The starting design was a 122-residue nanobody directed at a bacterial SCP orthologue domain-containing protein from Actinospica acidithermotolerans.

Target: MDRKELAAAVRESVRAFAQKVPGRSVELRVPPFVAVQCVEGPRHTRGTPPNIVETDAATWLALADGSLVWADAIADGRVRASGPRSDLSAFLPL

Starting nanobody: QVQLQESGGGLVQAGGSLRLSCAVSGSSITDYIMGWYRQAPGKQREFVASILRGGLKLYRDSVKGRFTISRDNAKNTVYLQMNSLKPEDTAVYYCNALDIPYIGARGFYTYWGQGTQVTVSS

Backbone model:
């Protein structure tokens, strides 16, 4: 299986997201390819829950290109979003 | 069964422009993440640009602002407009179609063209 093209699409789109929405309040993970910090907001202090968004490559690319909306991805269990700042719907599609 | 045919390469002076084309047969380009990659002698093939199924365009940093990927769905053709060319852009350029099923990464496939040579002289 040739994963270079998938990896390029995932890494470049995640980097584009982090450039559009810079910050350190949310960790966006698309394993095994990339993880970035994004979204402005306070760092986790005083025991607040961490903000994590994790999804697979196909789901991330569909969110980025608009063929899948955030609410449906959450409802179908395709995105794991935890923490009070983990709703990325306002920033998608790219 | 999907076939990709690049064209439009050639020799150009630094600062010049070229437009690459990738004609696709056997399937619609809107089903794929279409991309351009390049390989210079002695180097690994590297990402240049892609256009996602929804139309979002992605670029390698070193070509941003100089190169533009586009597609014409009626002609089933993808383009790479290359402006302000530099000698470092010299490479064989390949068109790529990436098929990613909506659900998971299961059944992922890629298709490549034969490549077209771009040579930028100073």
């Amino acid at each position: 299986m040739d994963r270079k093209e998938l990896a390029a699409a995932v890494r470049e789109s995640v980097r584009a997201f982090a450039q559009k929405v810079p910050g350190r309040s949310v960790e966006l993970r698309v394993p095994p390819f990339v993880a970035v910090q994004c979204v402005e907001g306070p760092r986790h202090t005083r025991g607040t829950p961490p903000n994590i968004v994790e999804t697979d490559a196909a789901t991330w690319l569909a969110l980025a290109d608009g063929s899948l909306v955030w609410a449906d991805a959450i409802a179908d269990g395709r995105v794991r979003a935890s923490g009070p700042r983990s709703d990325l719907s306002a920033f998608l599609p790219l | 069964q999907v076939q990709l045919q690049e064209s439009g390469g050639g020799l150009v002076q630094a600062g010049g422009s070229l437009r690459l084309s990738c004609a696709v047969s056997g399937s619609s380009i809107t089903d794929y993440i279409m991309g351009w990659y390049r390989q210079a002698p002695g180097k690994q093939r590297e990402f240049v640009a892609s256009i996602l199924r929804g139309g979002l365009k992605l670029y390698r940093d070193s070509v941003k602002g100089r190169f533009t990927i586009s597609r014409d769905n009626a002609k089933n053709t993808v383009y790479l407009q290359m402006n302000s060319l530099k000698p470092e852009d010299t490479a064989v350029y390949y068109c790529n179609a990436l098929d990613i099923p909506y659900i998971g990464a299961r059944g992922f496939y890629t298709y490549w063209g034969q490549g077209t040579q771009v040579t930028v002289s100073s």

Residues are numbered sequentially along each chain, not by an antibody scheme. Poses and binding effects all came from evaluating computer-built interfaces, and nothing was measured.

The nanobody sat on a largely helical surface. Its CDR3 placed Ile100 against the target's Leu6, Ala58 and Leu61, with Tyr102 reaching Arg78 and Phe108 covering the N-terminus. CDR2 stretched from the target's Asp65 to Glu12. The framework lay along the first helix, where its Asp61 formed a salt bridge with the target's Arg15.

The first mutant changed leucine 98 to tryptophan and isoleucine 103 to glutamine, and was predicted to bind far more weakly. It could not be placed reliably on the target. In CDR3, Leu98 had rested against the target's Glu5, while Ile103 had no consistent partner. An oversized indole ring was a plausible cause, though the two mutations were not separated.

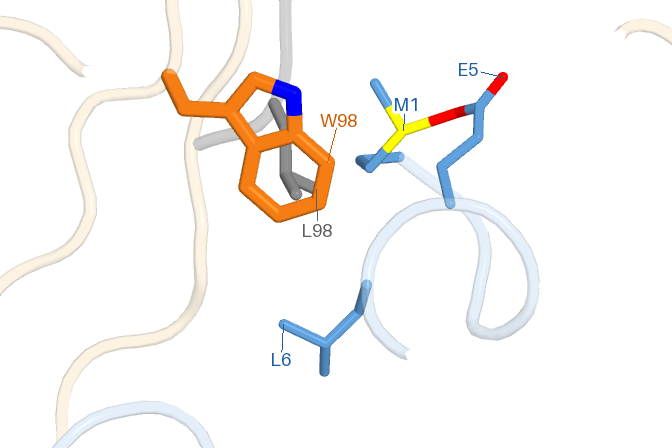
Leucine 98 to tryptophan near target Met1, Glu5 and Leu6, with the old side chain gray, the new one orange and target residues blue. Each close-up shows one of several predicted models, with close polar atoms joined by dashes; a bond that most other predictions lack is treated as absent in the text.

Leucine 52 to lysine, together with isoleucine 100 to glycine, was strongly disfavored by the calculation. No dependable binding mode emerged. Leu52 had lain against the target's Asp65, and Ile100 against its nonpolar Leu6, Ala58 and Leu61. Glycine would leave that patch uncovered and loosen the loop, but the lysine may also have contributed.

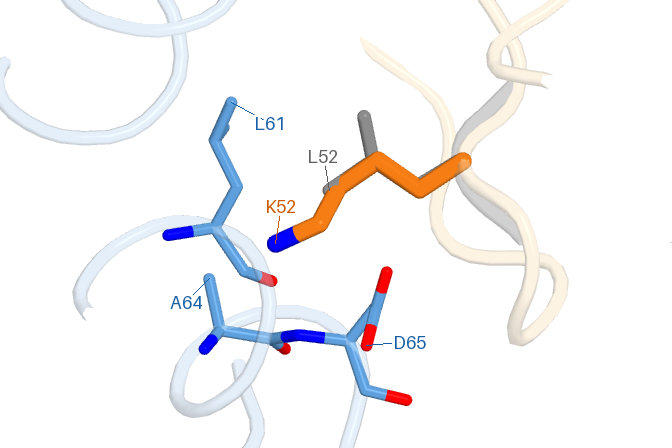
Leucine 52 to lysine, overlaid on the earlier pose, with target Leu61, Ala64 and Asp65.

For arginine 53 to glycine with glycine 54 to glutamate, the predicted effect was sharply negative. The orientation again became uncertain. This CDR2 pair removed Arg53's salt bridge to the target's Asp65 and added a negative charge where Gly54 had grazed that same aspartate. Either could have hurt.

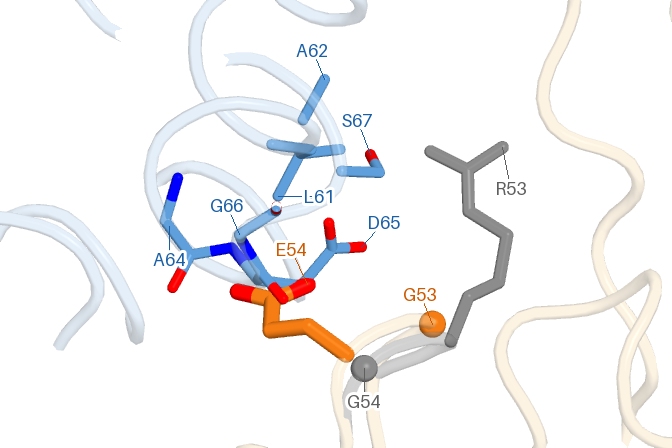
Arginine 53 to glycine and glycine 54 to glutamate, overlaid on the earlier pose, with target Leu61, Ala62 and Ala64 through Ser67.

Glycine 54 to asparagine with isoleucine 103 to methionine left predicted binding about the same. Asn54 settled against the target's Asp65 and hydrogen-bonded to its backbone, while Met103 only brushed Arg78. These additions brought no net gain, and the starting design remained the running best.

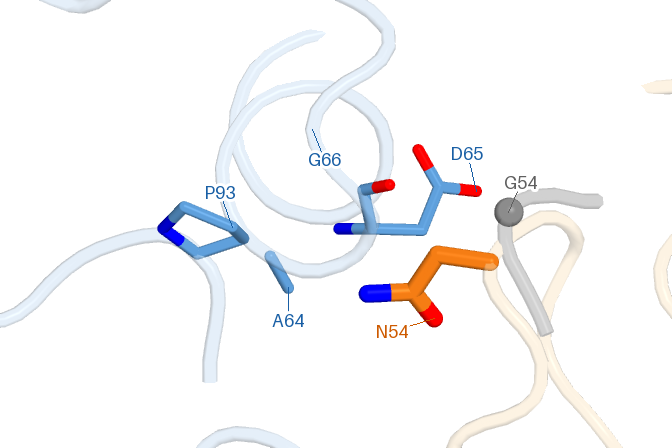
Glycine 54 to asparagine beside target Ala64, Asp65, Gly66 and Pro93.

Tyrosine 59 to histidine was predicted to boost binding and became the running best. Both side chains at this CDR2 position made only glancing contact with the target's Glu12, so the contacts did not explain the gain.

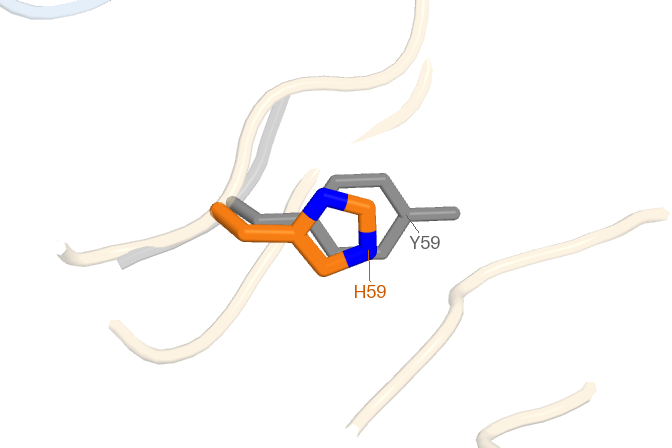
Tyrosine 59 to histidine, with no target residue near enough to draw.

Leucine 56 to phenylalanine was computed to be favorable and joined His59 in the running best. In CDR2, the leucine had touched the target's Leu94, and the ring kept that contact while also reaching Ala16. It probably covered this nonpolar patch more fully.

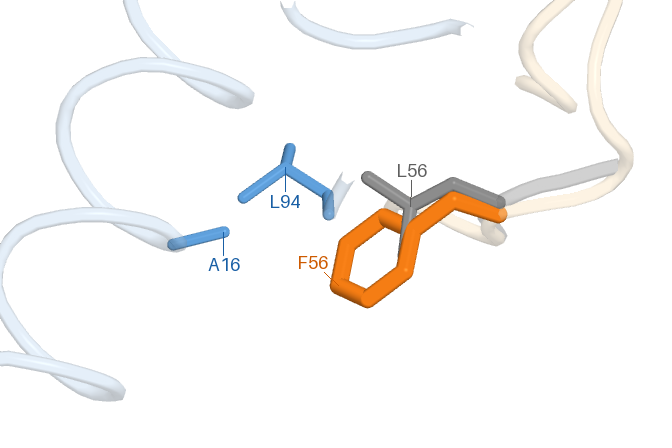
Leucine 56 to phenylalanine with target Ala16 and Leu94.

The calculation was indifferent to threonine 110 to isoleucine, which was not kept. Both residues leaned on the target's Glu5 from CDR3. The nanobody's Tyr37 and Tyr102 gained hydrogen bonds to the backbones of Glu5 and Ser67, respectively, but its Phe108 lost the target's Met1.

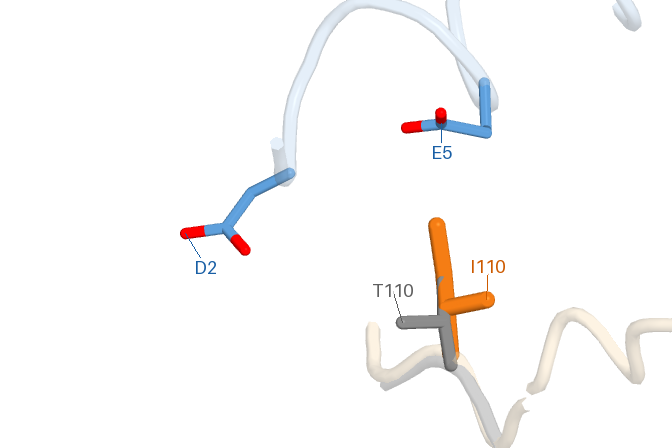
Threonine 110 to isoleucine near target Asp2 and Glu5.

Leucine 98 to valine with glycine 104 to aspartate was predicted to diminish binding greatly. The shorter valine scarcely reached the target's Glu5, and CDR3 position 104 traded a faint contact with Arg78 for one with Ala58. Lost packing or lost loop flexibility could have been responsible.

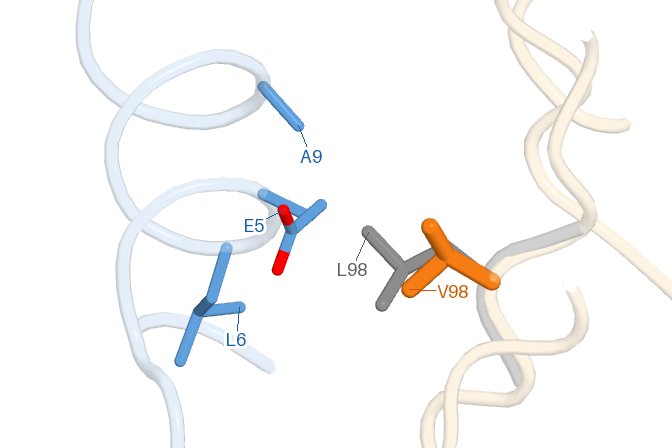
Leucine 98 to valine with target Glu5, Leu6 and Ala9.

Tyrosine 102 to histidine made no appreciable difference to predicted binding and was set aside. In the running best, Tyr102 lay against the target's Leu68 and made a backbone hydrogen bond with Arg78. Histidine rested against Ser67 instead, suggesting that this CDR3 position could change partners at little cost.

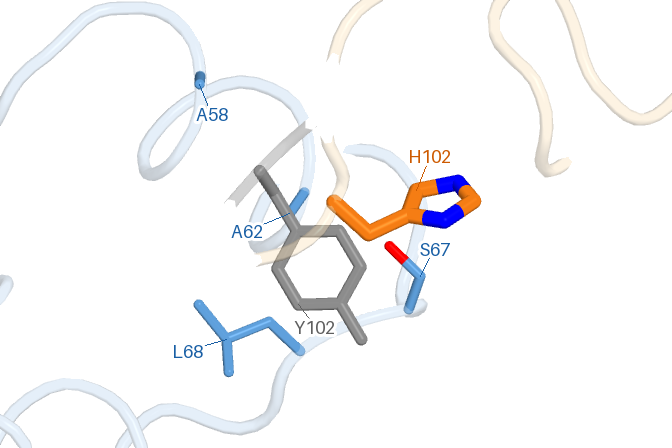
Tyrosine 102 to histidine among target Ala58, Ala62, Ser67 and Leu68.

The mutant with leucine 58 to asparagine was predicted to bind much more weakly. Its position on the target was unresolved. Leu58 in CDR2 had lain across the target's Glu12 and Ser13. Although both are polar, their carbon atoms offer a packing surface that the shorter, polar asparagine probably covered poorly.

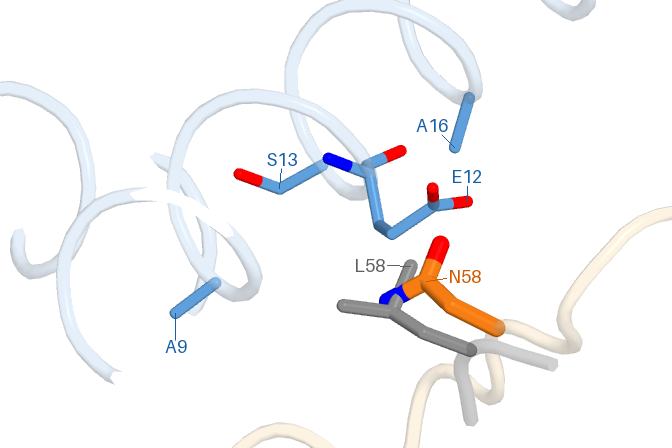
Leucine 58 to asparagine with target Ala9, Glu12, Ser13 and Ala16.

Tyrosine 102 to phenylalanine was computed to be neutral, so tyrosine stayed. The new ring kept the target's Leu68 and added Ala62, while the hydrogen bond with Arg78 disappeared. As with histidine, the tyrosine hydroxyl appeared dispensable.

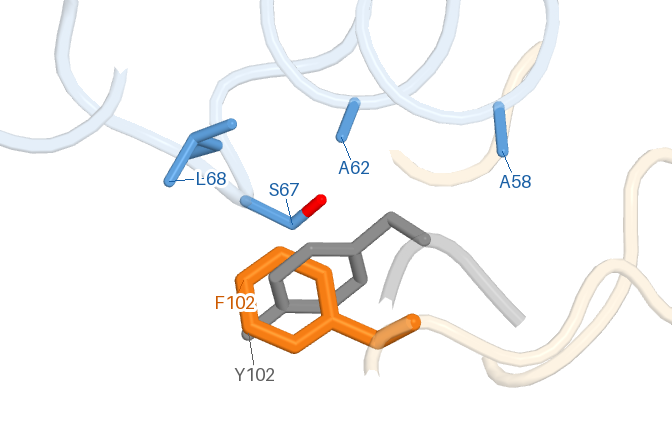
Tyrosine 102 to phenylalanine among target Ala58, Ala62, Ser67 and Leu68.

Glycine 54 to asparagine, this time alone, was favored by the calculation and entered the running best. A marginal touch on the target's Asp65 became close contact and a hydrogen bond to its backbone, which a neutral amide can supply without charge repulsion. The earlier tie involved both Met103 and a different background, so either might have masked the benefit.

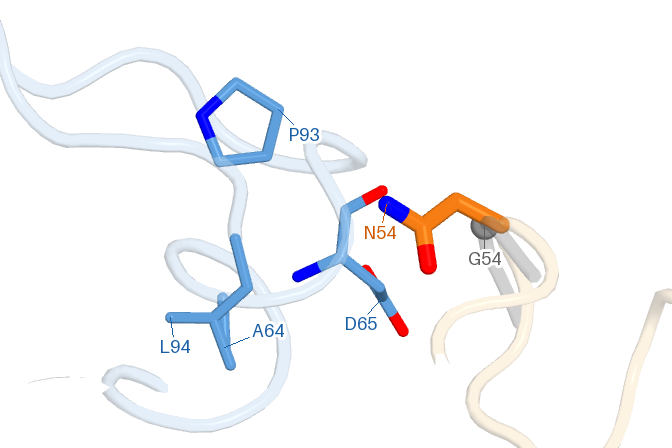
Glycine 54 to asparagine beside target Ala64, Asp65, Pro93 and Leu94.

Arginine 53 to tyrosine was computed to be highly unfavorable. The complex no longer took a well-defined arrangement. Arg53 had both lain against the target's Asp65 and paired with its charge, which tyrosine cannot do. This single mutation pointed to the salt bridge as an anchor, consistent with the earlier mutant carrying Gly53.

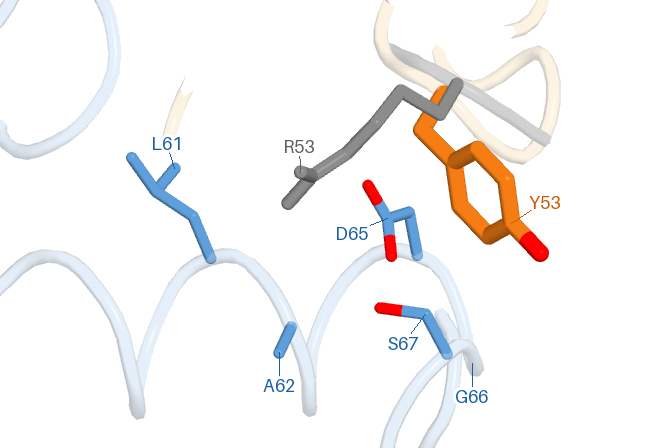
Arginine 53 to tyrosine, overlaid on the earlier pose, with target Leu61, Ala62, Asp65, Gly66 and Ser67.

Leucine 98 to methionine with phenylalanine 108 to isoleucine had little predicted effect, and the pair was not adopted. Met98 kept the target's Glu5 and added Leu6, while Ile108 retained Met1 and Leu6 but gave up Asp2 and Arg3. The nanobody's Tyr102 gained contacts with Ser67 and Arg78, and its Thr110 left Glu5. The gains and losses seemed to balance.

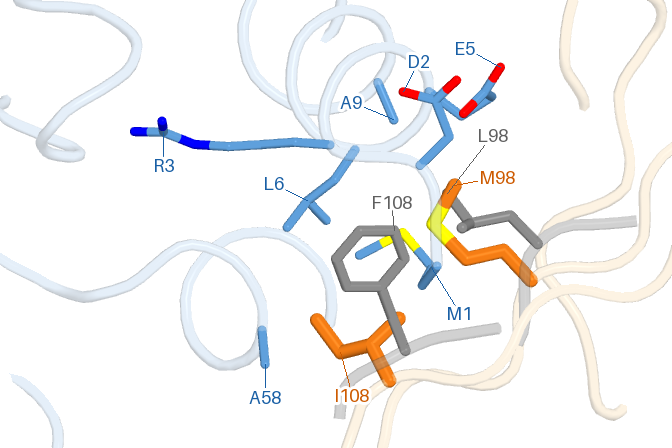
Phenylalanine 108 to isoleucine and leucine 98 to methionine, with target Met1, Asp2, Arg3, Glu5, Leu6, Ala9 and Ala58.

For isoleucine 100 to valine with phenylalanine 108 to isoleucine, the predicted effect was positive, and both passed into the running best. Val100 still met the target's Leu6, Ala58 and Leu61, whereas Ile108 held only Met1. The nanobody's Tyr102 gained contact with Ala58 and hydrogen bonds involving the backbone at Ser67 and Arg78. Smaller side chains may have let CDR3 seat better, but neither mutation was tested alone.

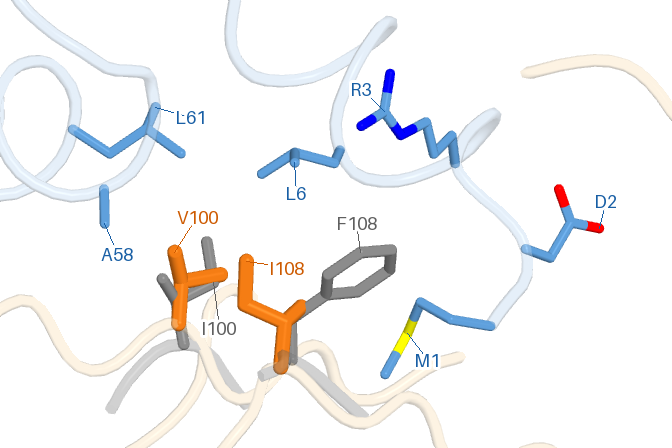
Isoleucine 100 to valine and phenylalanine 108 to isoleucine, with target Met1, Asp2, Arg3, Leu6, Ala58 and Leu61.

Asparagine 54 to phenylalanine was predicted to diminish binding substantially. The ring spread over the target's Asp65, Gly66 and Ser67 but lost the amide's hydrogen bond. The nanobody's Arg53 also lost its backbone hydrogen bond with Asp65, Leu98 left Glu5, and Val100 left Leu6. The added bulk seemed to have shifted the whole binder.

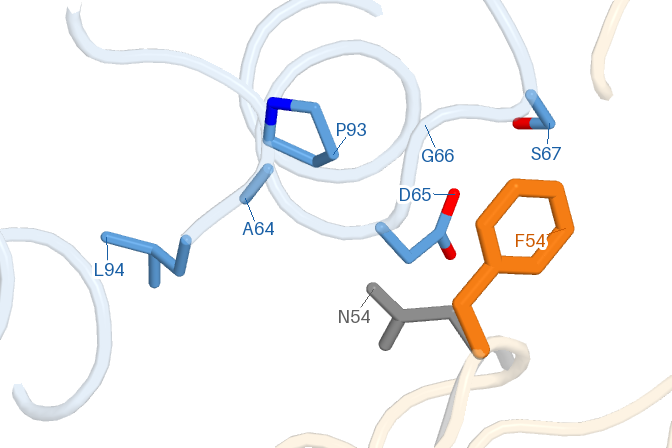
Asparagine 54 to phenylalanine with target Ala64 through Ser67, Pro93 and Leu94.

Predicted binding held steady with isoleucine 103 to leucine, and isoleucine was retained. By now this position rested against the target's Arg78, and the two isomers did so equally well.

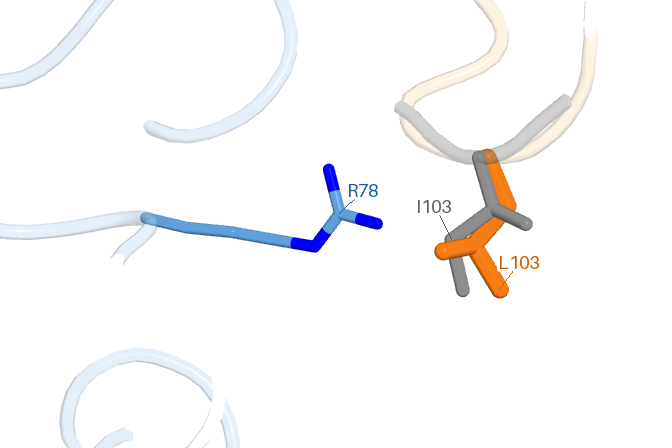
Isoleucine 103 to leucine beside target Arg78.

Tyrosine 109 to phenylalanine was neither favored nor disfavored, and was not kept. Neither ring at this CDR3 position engaged the target consistently, so the hydroxyl presumably had little to contribute.

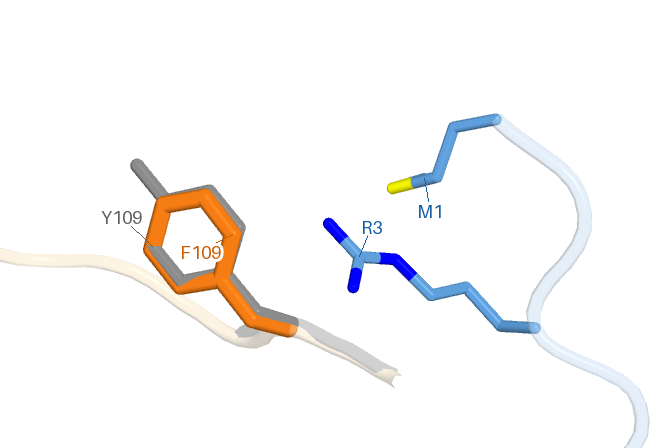
Tyrosine 109 to phenylalanine near target Met1 and Arg3.

The best design overall carried Asn54, Phe56, His59, Val100 and Ile108. It was predicted to bind far more tightly than the start, with a confidently modelled interface.

Final nanobody: QVQLQESGGGLVQAGGSLRLSCAVSGSSITDYIMGWYRQAPGKQREFVASILRNGFKLHRDSVKGRFTISRDNAKNTVYLQMNSLKPEDTAVYYCNALDVPYIGARGIYTYWGQGTQVTVSS

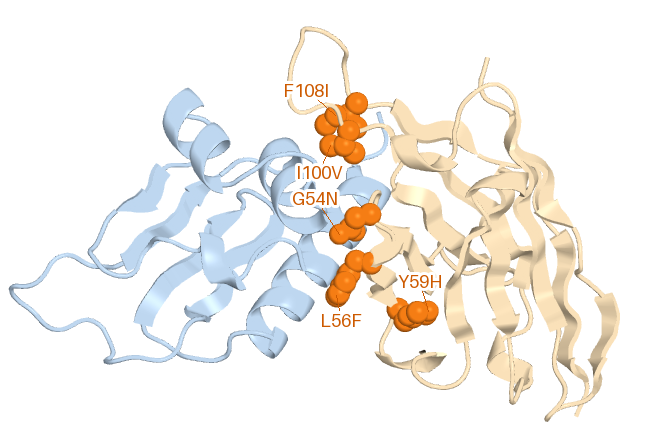
The final complex, with the target pale blue, the nanobody pale orange and the side chains that differ from the start as orange spheres.

The predictions favored a binder that held the target's Asp65 with a positive arginine at 53 and a small, neutral hydrogen-bond donor at 54. They also favored nonpolar cover along the first helix, with phenylalanine at 56 between the target's Ala16 and Leu94, and leucine at 58 over Glu12 and Ser13. Histidine was preferred at 59 for no evident reason.

In CDR3, the calculations favored a compact branched residue at 100 on the target's Leu6, Ala58 and Leu61, with valine improving the design when paired with Ile108. Leucine or methionine appeared to suit position 98 beside Glu5. Position 102 accepted each ring tried, and 103, 109 and 110 tolerated modest swaps.

The clearest things to avoid, by prediction, were losing Arg53, placing a bulky ring at 54 and making 58 short and polar. Tryptophan or valine at 98, glycine at 100, lysine at 52, glutamine at 103 and acidic residues at 54 or 104 appeared only in strongly disfavored pairs, so their individual costs remained uncertain.